# Swaps in a minibinder against a cupin-like domain protein

The target was a cupin-like domain protein from Pseudomonas savastanoi pv. glycinea.

Target sequence: MTDVNALHFKETPAHSQYDWHAAPEEQYVITLSGTLEFSTTGGENFVLRPGEILLAQDTTGPGHRWKLIDDQPWRRAYVITKPGDKDAFVPKDGAASKGC

Starting minibinder: GEIEYIVDPNPSEKGKKEILSVIREILSPKEVYEVYPLSDGKKLIAFPRSESRVRRQEKLKNRLIKKGLVTIKEYPHISPNV

Predicted complex (target, then binder):
Amino acid sequence: MTDVNALHFKETPAHSQYDWHAAPEEQYVITLSGTLEFSTTGGENFVLRPGEILLAQDTTGPGHRWKLIDDQPWRRAYVITKPGDKDAFVPKDGAASKGC
Amino acid sequence: GEIEYIVDPNPSEKGKKEILSVIREILSPKEVYEVYPLSDGKKLIAFPRSESRVRRQEKLKNRLIKKGLVTIKEYPHISPNV
Repeated sequence: MTDVNALHFKETPAHSQYDWHAAPEEQYVITLSGTLEFSTTGGENFVLRPGEILLAQDTTGPGHRWKLIDDQPWRRAYVITKPGDKDAFVPKDGAASKGC
Repeated sequence: GEIEYIVDPNPSEKGKKEILSVIREILSPKEVYEVYPLSDGKKLIAFPRSESRVRRQEKLKNRLIKKGLVTIKEYPHISPNV
């Protein structure tokens, strides 16, 4: 468990977007409202929906960009991880057996 | 603008326990549907679709507000953490 300063919440107005940037720290991003389309330099686009969690680890390089794609504001929690923290989310059987 | 909810950096011992409890609940792995590793090391953690879970996560923030553990600030411009 991280210290109490790891947690904060933020709201960004509906229809916002933001261009390429890196994560300032490794952190979990828990989306409470809003649906975002993220782009990465690896060519992947993915959608972050309400109730989903993104672990953002791209603290160097060009990072990612995003845009809101529904009519809701993006409301979310951030929980900053510390180096050496154990990942709280590990794949169970079946779904993540790539290259194993 | 943006709105930031700043959690008390120097809470009482009771406040500290409440904040850590909220963090634990937010990060609970209960009912994780899928973990999708992404090409740049990010992970997308998905849960079964449930409107009640989304509302419960929002209630965790409101619980901290009601206990006086949060300061609310407004900003004129966007400055995302992610």

Nothing was measured at the bench: all structures and effects on binding were computed predictions.

## E4W, N81E and V82F

The first variant combined E4W in the binder's first strand with N81E and V82F at its C-terminus. Against the starting design, its parent, the predicted effect was strongly negative. Binder N81 had hydrogen-bonded to target K10 and Q27, and V82 had nestled among target V29, F38, A56, H64 and Y78. The variant could not be placed reliably. Phenylalanine may have overfilled that pocket, but no single swap could be blamed.

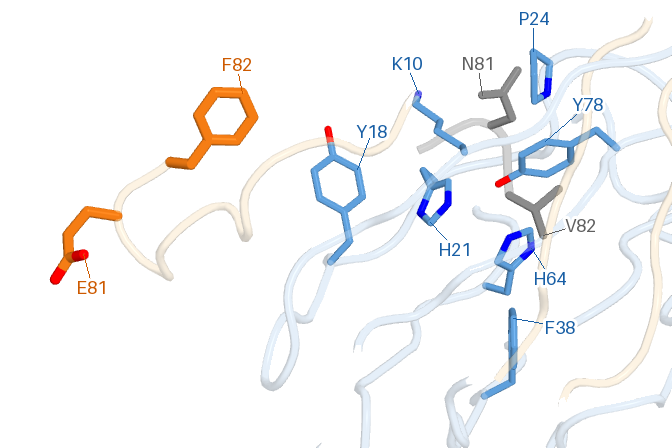
V82F and N81E laid onto the parent's pose, with old side chains gray, new ones orange and target residues, including K10, F38, H64 and Y78, blue. Each close-up shows one of several predicted models, with close polar atoms joined by dashes; some don't hold up in repeat predictions, and the text doesn't count them.

## S39N, V54M and K61D

The loop swap S39N, with V54M and K61D in the second helix, had a neutral predicted effect. Binder N39 gained hydrogen bonds to target T41, while M54 lost valine's packing against target L32 and P50. D61 traded a salt bridge with target E11 for one with target R75. The binder also shifted, and gains may have offset losses.

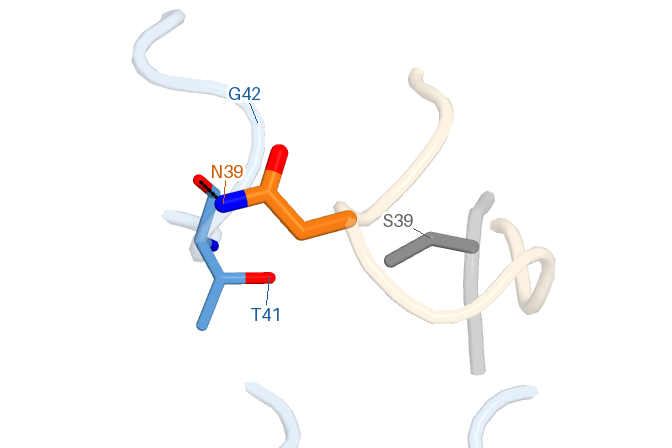
S39N near target T41 and G42, with the parent laid onto the new pose.

## I26R

For I26R, in the first helix, the predicted effect was negligible. Isoleucine had rested against the hydrophobic target residues F9 and I30, whereas arginine only grazed target I53. New packing elsewhere, including binder Y36 against target E44, may have compensated.

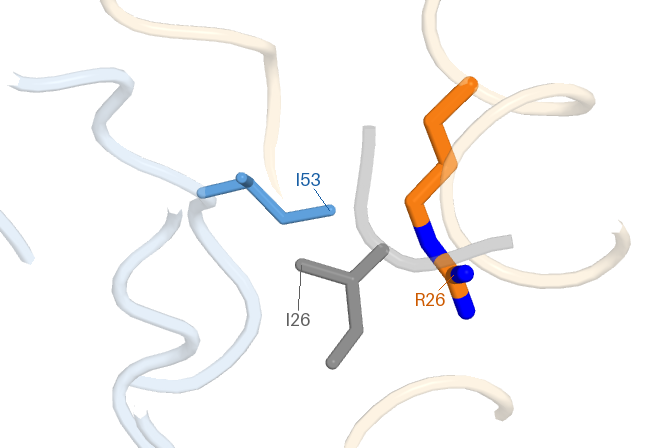
I26R beside target I53, with the parent laid onto the new pose.

## E4R

E4R reversed a charge on the first strand, and the predicted effect was negative. Glutamate had only brushed target H8, F9 and K10. Arginine lay against K10, bringing two positive charges together, and binder Y5 lost its side-chain hydrogen bond to target E11. Repulsion plausibly disturbed the pairing of the strands.

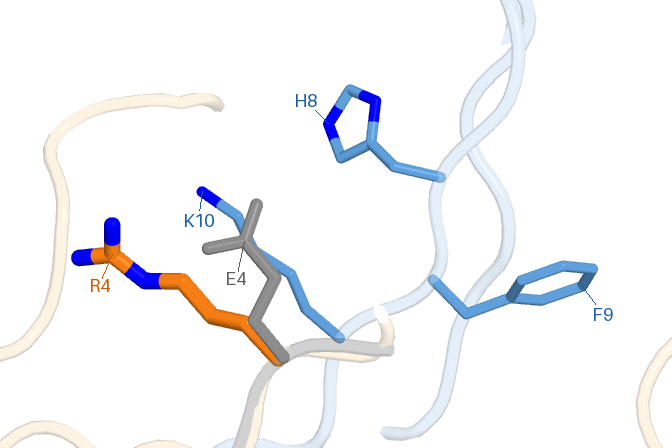
E4R alongside target H8, F9 and K10.

## K16Y

A strongly negative predicted effect followed K16Y in the first helix. Lysine had leaned on target V4, and with tyrosine no dependable binding arrangement emerged. A rigid ring may have fitted poorly where a flexible chain had sat, though that modest contact hardly explained so large a change.

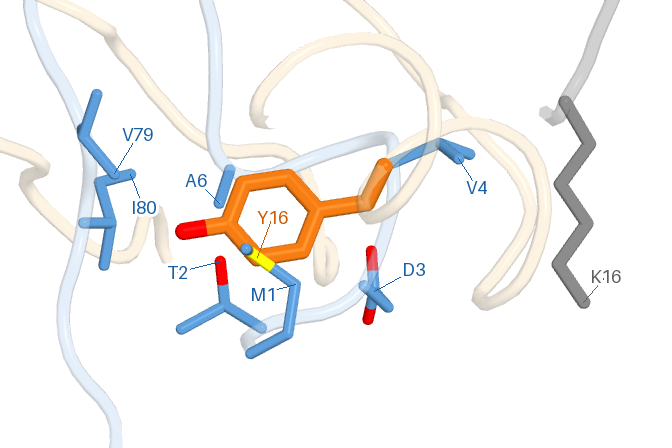
K16Y laid onto the parent's pose, near target M1, V4, V79 and I80.

## D40N, K43P and P80L

This variant carried D40N in a loop, K43P in the third strand and P80L in the tail. The predicted effect was neutral. Binder N40 and P43 made only glancing contact with the target, and L80 covered target Y18 and H21 as proline had, suggesting that either nonpolar side chain could serve against those rings.

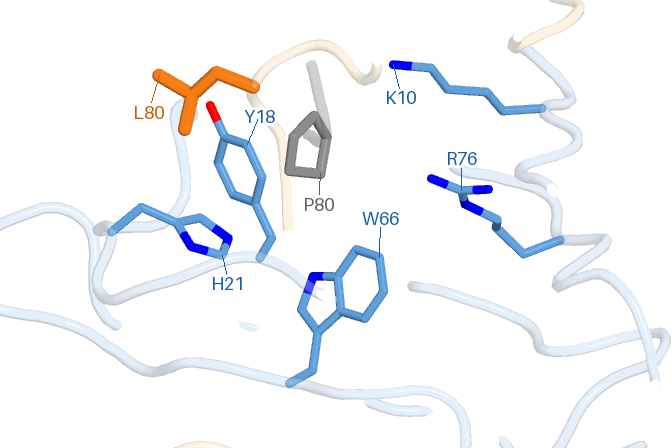
P80L with target K10, Y18, H21, W66 and R76.

## L20M, V35L and S39K

Together, L20M in the first helix, V35L in the second strand and the loop swap S39K had no appreciable predicted effect. All three positions had been at or beyond the interface's edge. Afterwards binder M20 skimmed target V4, L35 made no lasting contact, and K39 settled against target G42 without forming a salt bridge.

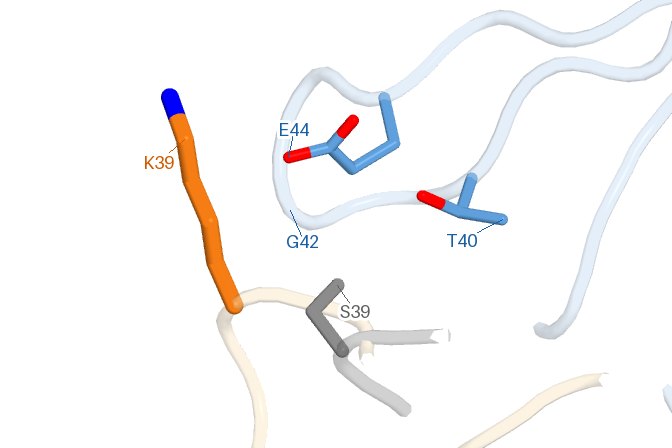
S39K near target T40, G42 and E44.

## Q57A

Q57A shortened a side chain in the binder's second helix. The predicted effect was strongly positive, and this variant became the parent. Both glutamine and alanine touched target L32, so the local contacts did not explain the gain. Elsewhere, binder I6, L27 and Y36 gained packing against target H8, I53 and E44, respectively, while binder N81 lost its hydrogen bonds to target K10 and Q27. A small, helix-favoring residue may have let the binder seat better beside the nonpolar leucine.

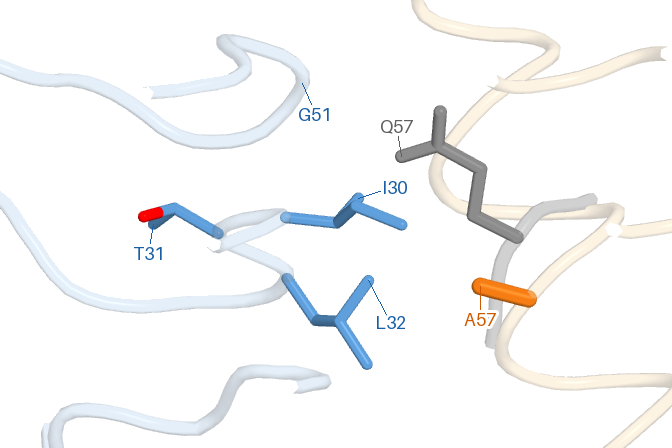
Q57A facing target I30, T31, L32 and G51.

## A46V

On the new parent, the predicted effect of A46V in the third strand was neutral. Alanine had scarcely reached target I53 and L54, while valine packed against target F46, L48 and E52. However, binder P37 lost its hold on target T40 and E44, perhaps cancelling the benefit. The swap was not kept.

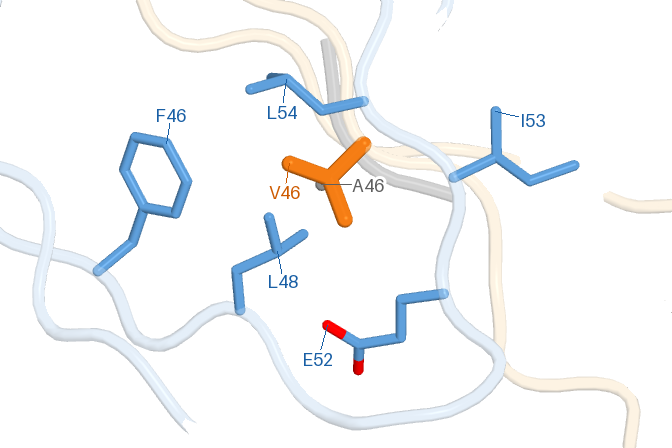
A46V among target F46, L48, E52, I53 and L54.

## Y33K

Y33K, in the second strand, had essentially no predicted effect. Tyrosine had lain against target P91. Lysine instead formed a salt bridge with target E52 but also approached target R49, so attraction and repulsion may have balanced.

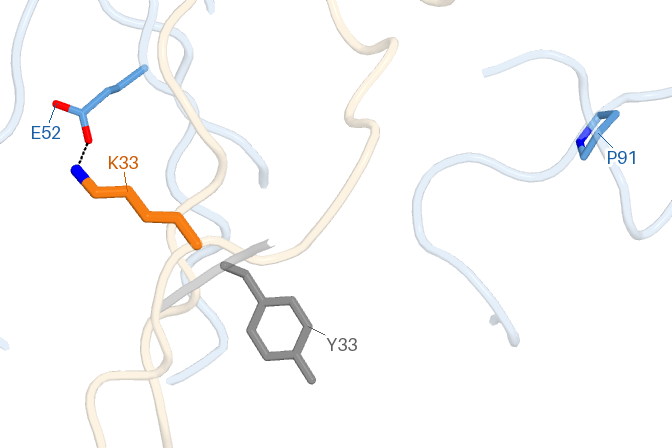
Y33K with target E52 and P91.

## V54L

The predicted effect was also neutral for V54L in the second helix. Leucine preserved valine's contacts with target L32 and P50 and extended to G51. The surface seemed to accept a longer hydrophobic side chain, although binder P37 again lost its contacts with target T40 and E44.

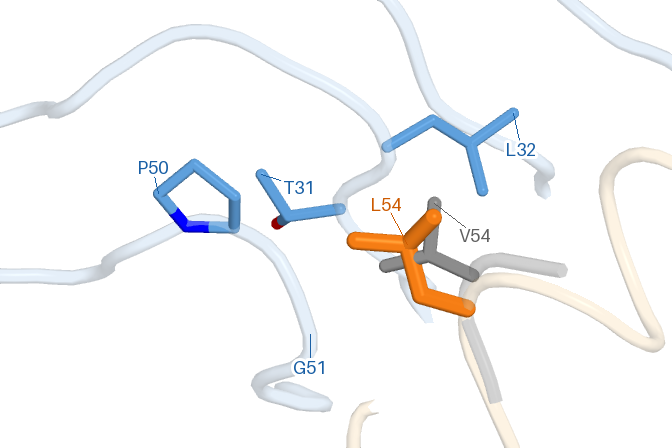
V54L beside target T31, L32, P50 and G51.

## D40K, F47Y and L64H

Combining D40K in a loop, F47Y in the third strand and L64H in the second helix gave a negative predicted effect. Binder F47 had both packed against target I53 and hydrogen-bonded to it backbone to backbone, but Y47 only brushed target E52 and I53. Binder positions 40 and 64 lost contacts that were already faint. Weakened strand pairing at 47 was a plausible cause, though that swap was not tested alone.

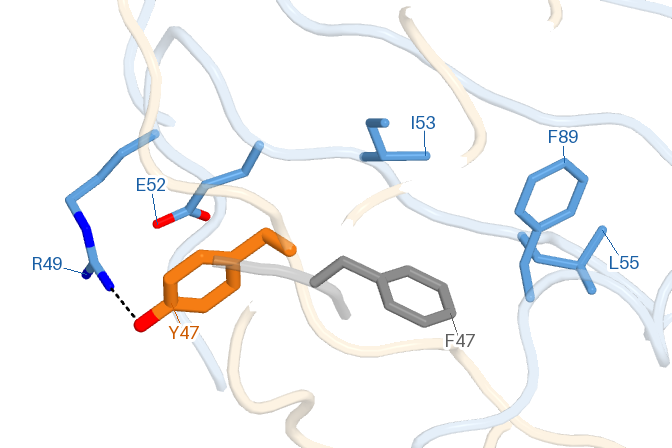
F47Y near target R49, E52, I53, L55 and F89.

## E2R, L44N and E58I

E2R in the first strand came with L44N in the third and E58I in the second helix. Their predicted effect was strongly negative. Binder R2 lost glutamate's salt bridges to target K10 and R76, and I58 lost the one to target R75. Binder L44 had sat among target T40, F46, A56 and H64; the polar asparagine kept only A56 of these, adding target L54 and a hydrogen bond to the backbone of target Q57. Lost charge pairing and poorer hydrophobic packing could both have contributed.

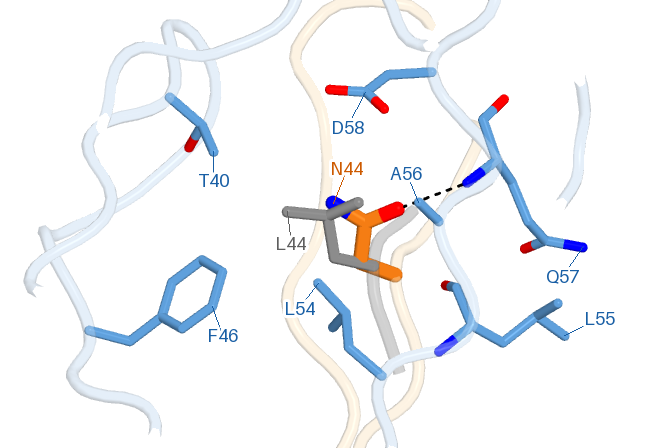
L44N with target T40, F46, L54, A56 and Q57.

## I78P

In the binder's tail, I78P had a negative predicted effect. Isoleucine had bridged target T12 and Y18, whereas proline only grazed Y18, and binder P37 lost its contacts with target T40 and E44. Either loss may have mattered in this parent.

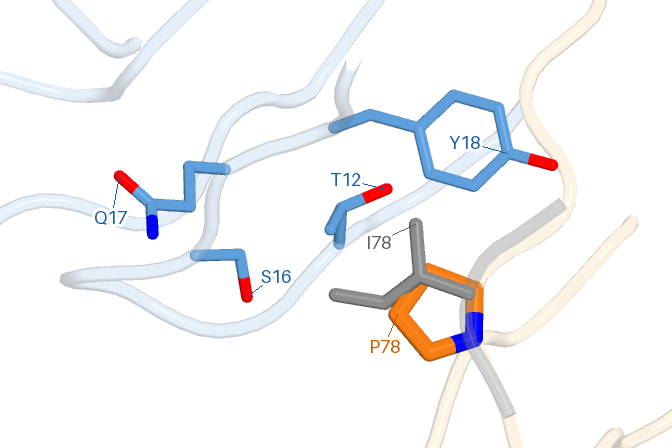
I78P beside target T12, S16, Q17 and Y18.

## Y33K, A46V and V54L

When Y33K, A46V and V54L were made together, the predicted effect was positive, and all three joined Q57A in the parent. Each repeated its earlier contacts: binder K33 left target P91 to pair with E52, V46 reached target F46, L48 and E52, and L54 added target G51 to L32 and P50. Each swap had been neutral alone, so small benefits may have accumulated. The loss of binder P37's contacts, seen with both A46V and V54L, may also have been a cost paid only once.

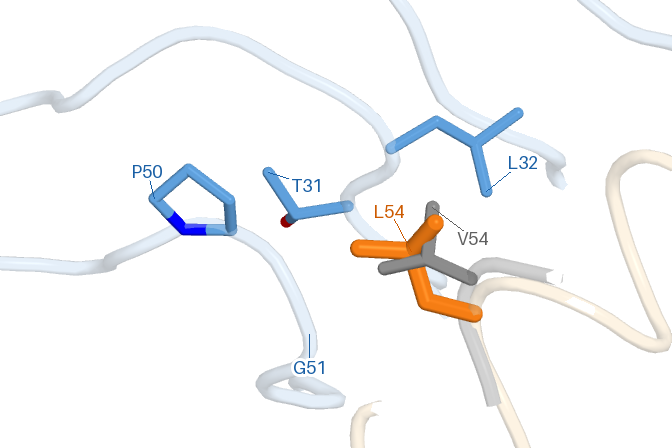
V54L in the combined variant, with target T31, L32, P50 and G51.

## G1E, V7T and P80S

The predicted effect was negative for G1E at the N-terminus, V7T in the first strand and P80S in the tail, taken together. Binder E1 gained packing against target P13. T7 added a hydrogen bond to target L7 but lost valine's contact with target F9. S80 stayed against target Y18 and W66 and hydrogen-bonded to W66, while binder V82 lost target F38. The new polar contacts may not have repaid the lost hydrophobic ones.

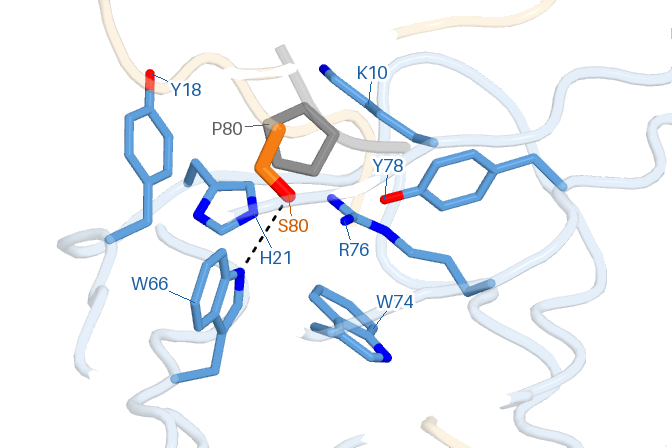
P80S near target Y18, H21, W66 and Y78.

## I78P again

Repeated on the parent with four swaps, I78P had a neutral predicted effect and was not kept. Isoleucine's packing against target T12 and Y18 dwindled to light contact with both. The cost of proline apparently depended on the rest of the binder, and these contacts did not show why.

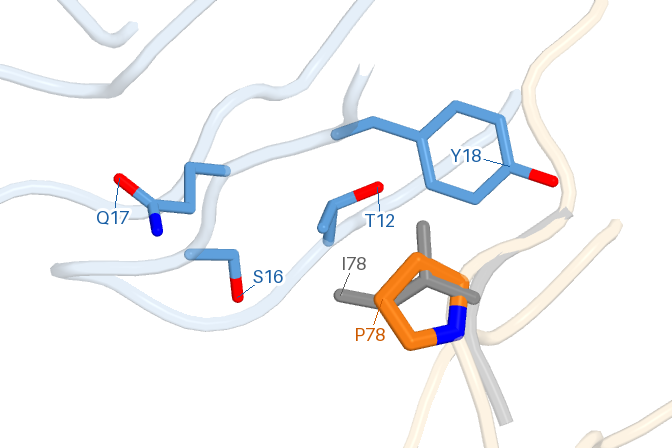
I78P with target T12, S16, Q17 and Y18.

## The final design and what the predictions favored

The best design carried Y33K, A46V, V54L and Q57A, whose joint predicted effect relative to the start was strongly positive.

Final sequence: GEIEYIVDPNPSEKGKKEILSVIREILSPKEVKEVYPLSDGKKLIVFPRSESRLRRAEKLKNRLIKKGLVTIKEYPHISPNV

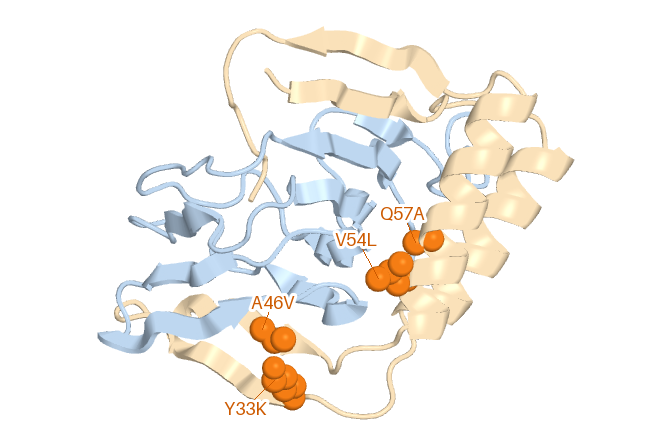
The whole final complex, with the target pale blue, the binder pale orange and side chains that differ from the start as orange spheres.

The predictions favored a binder that paired with target strands in two places: binder I3, Y5 and V7 along target E11, F9 and L7, and binder K43, I45 and F47 along target Q57, L55 and I53. Nonpolar side chains filled in around this backbone. Binder L44 and V46 met target F46, I23 and L27 met target V79, and L54 met target L32 and P50. In the tail, binder I78 and P80 covered target Y18, and the compact V82 occupied the pocket by target F38 and H64.

The clearest single preference was for alanine over glutamine at binder position 57, while K33, V46 and L54 helped as a set but not singly. The favored designs also kept acidic residues at binder positions 2 and 58, facing target K10, R76 and R75.

The predictions argued against arginine at binder position 4 and tyrosine at 16, and in one background against proline at 78. With less certainty, because the swaps came in groups, they also disfavored removing those two acids, placing polar residues at 7 or 44, tyrosine at 47, or a bulky ring at 82.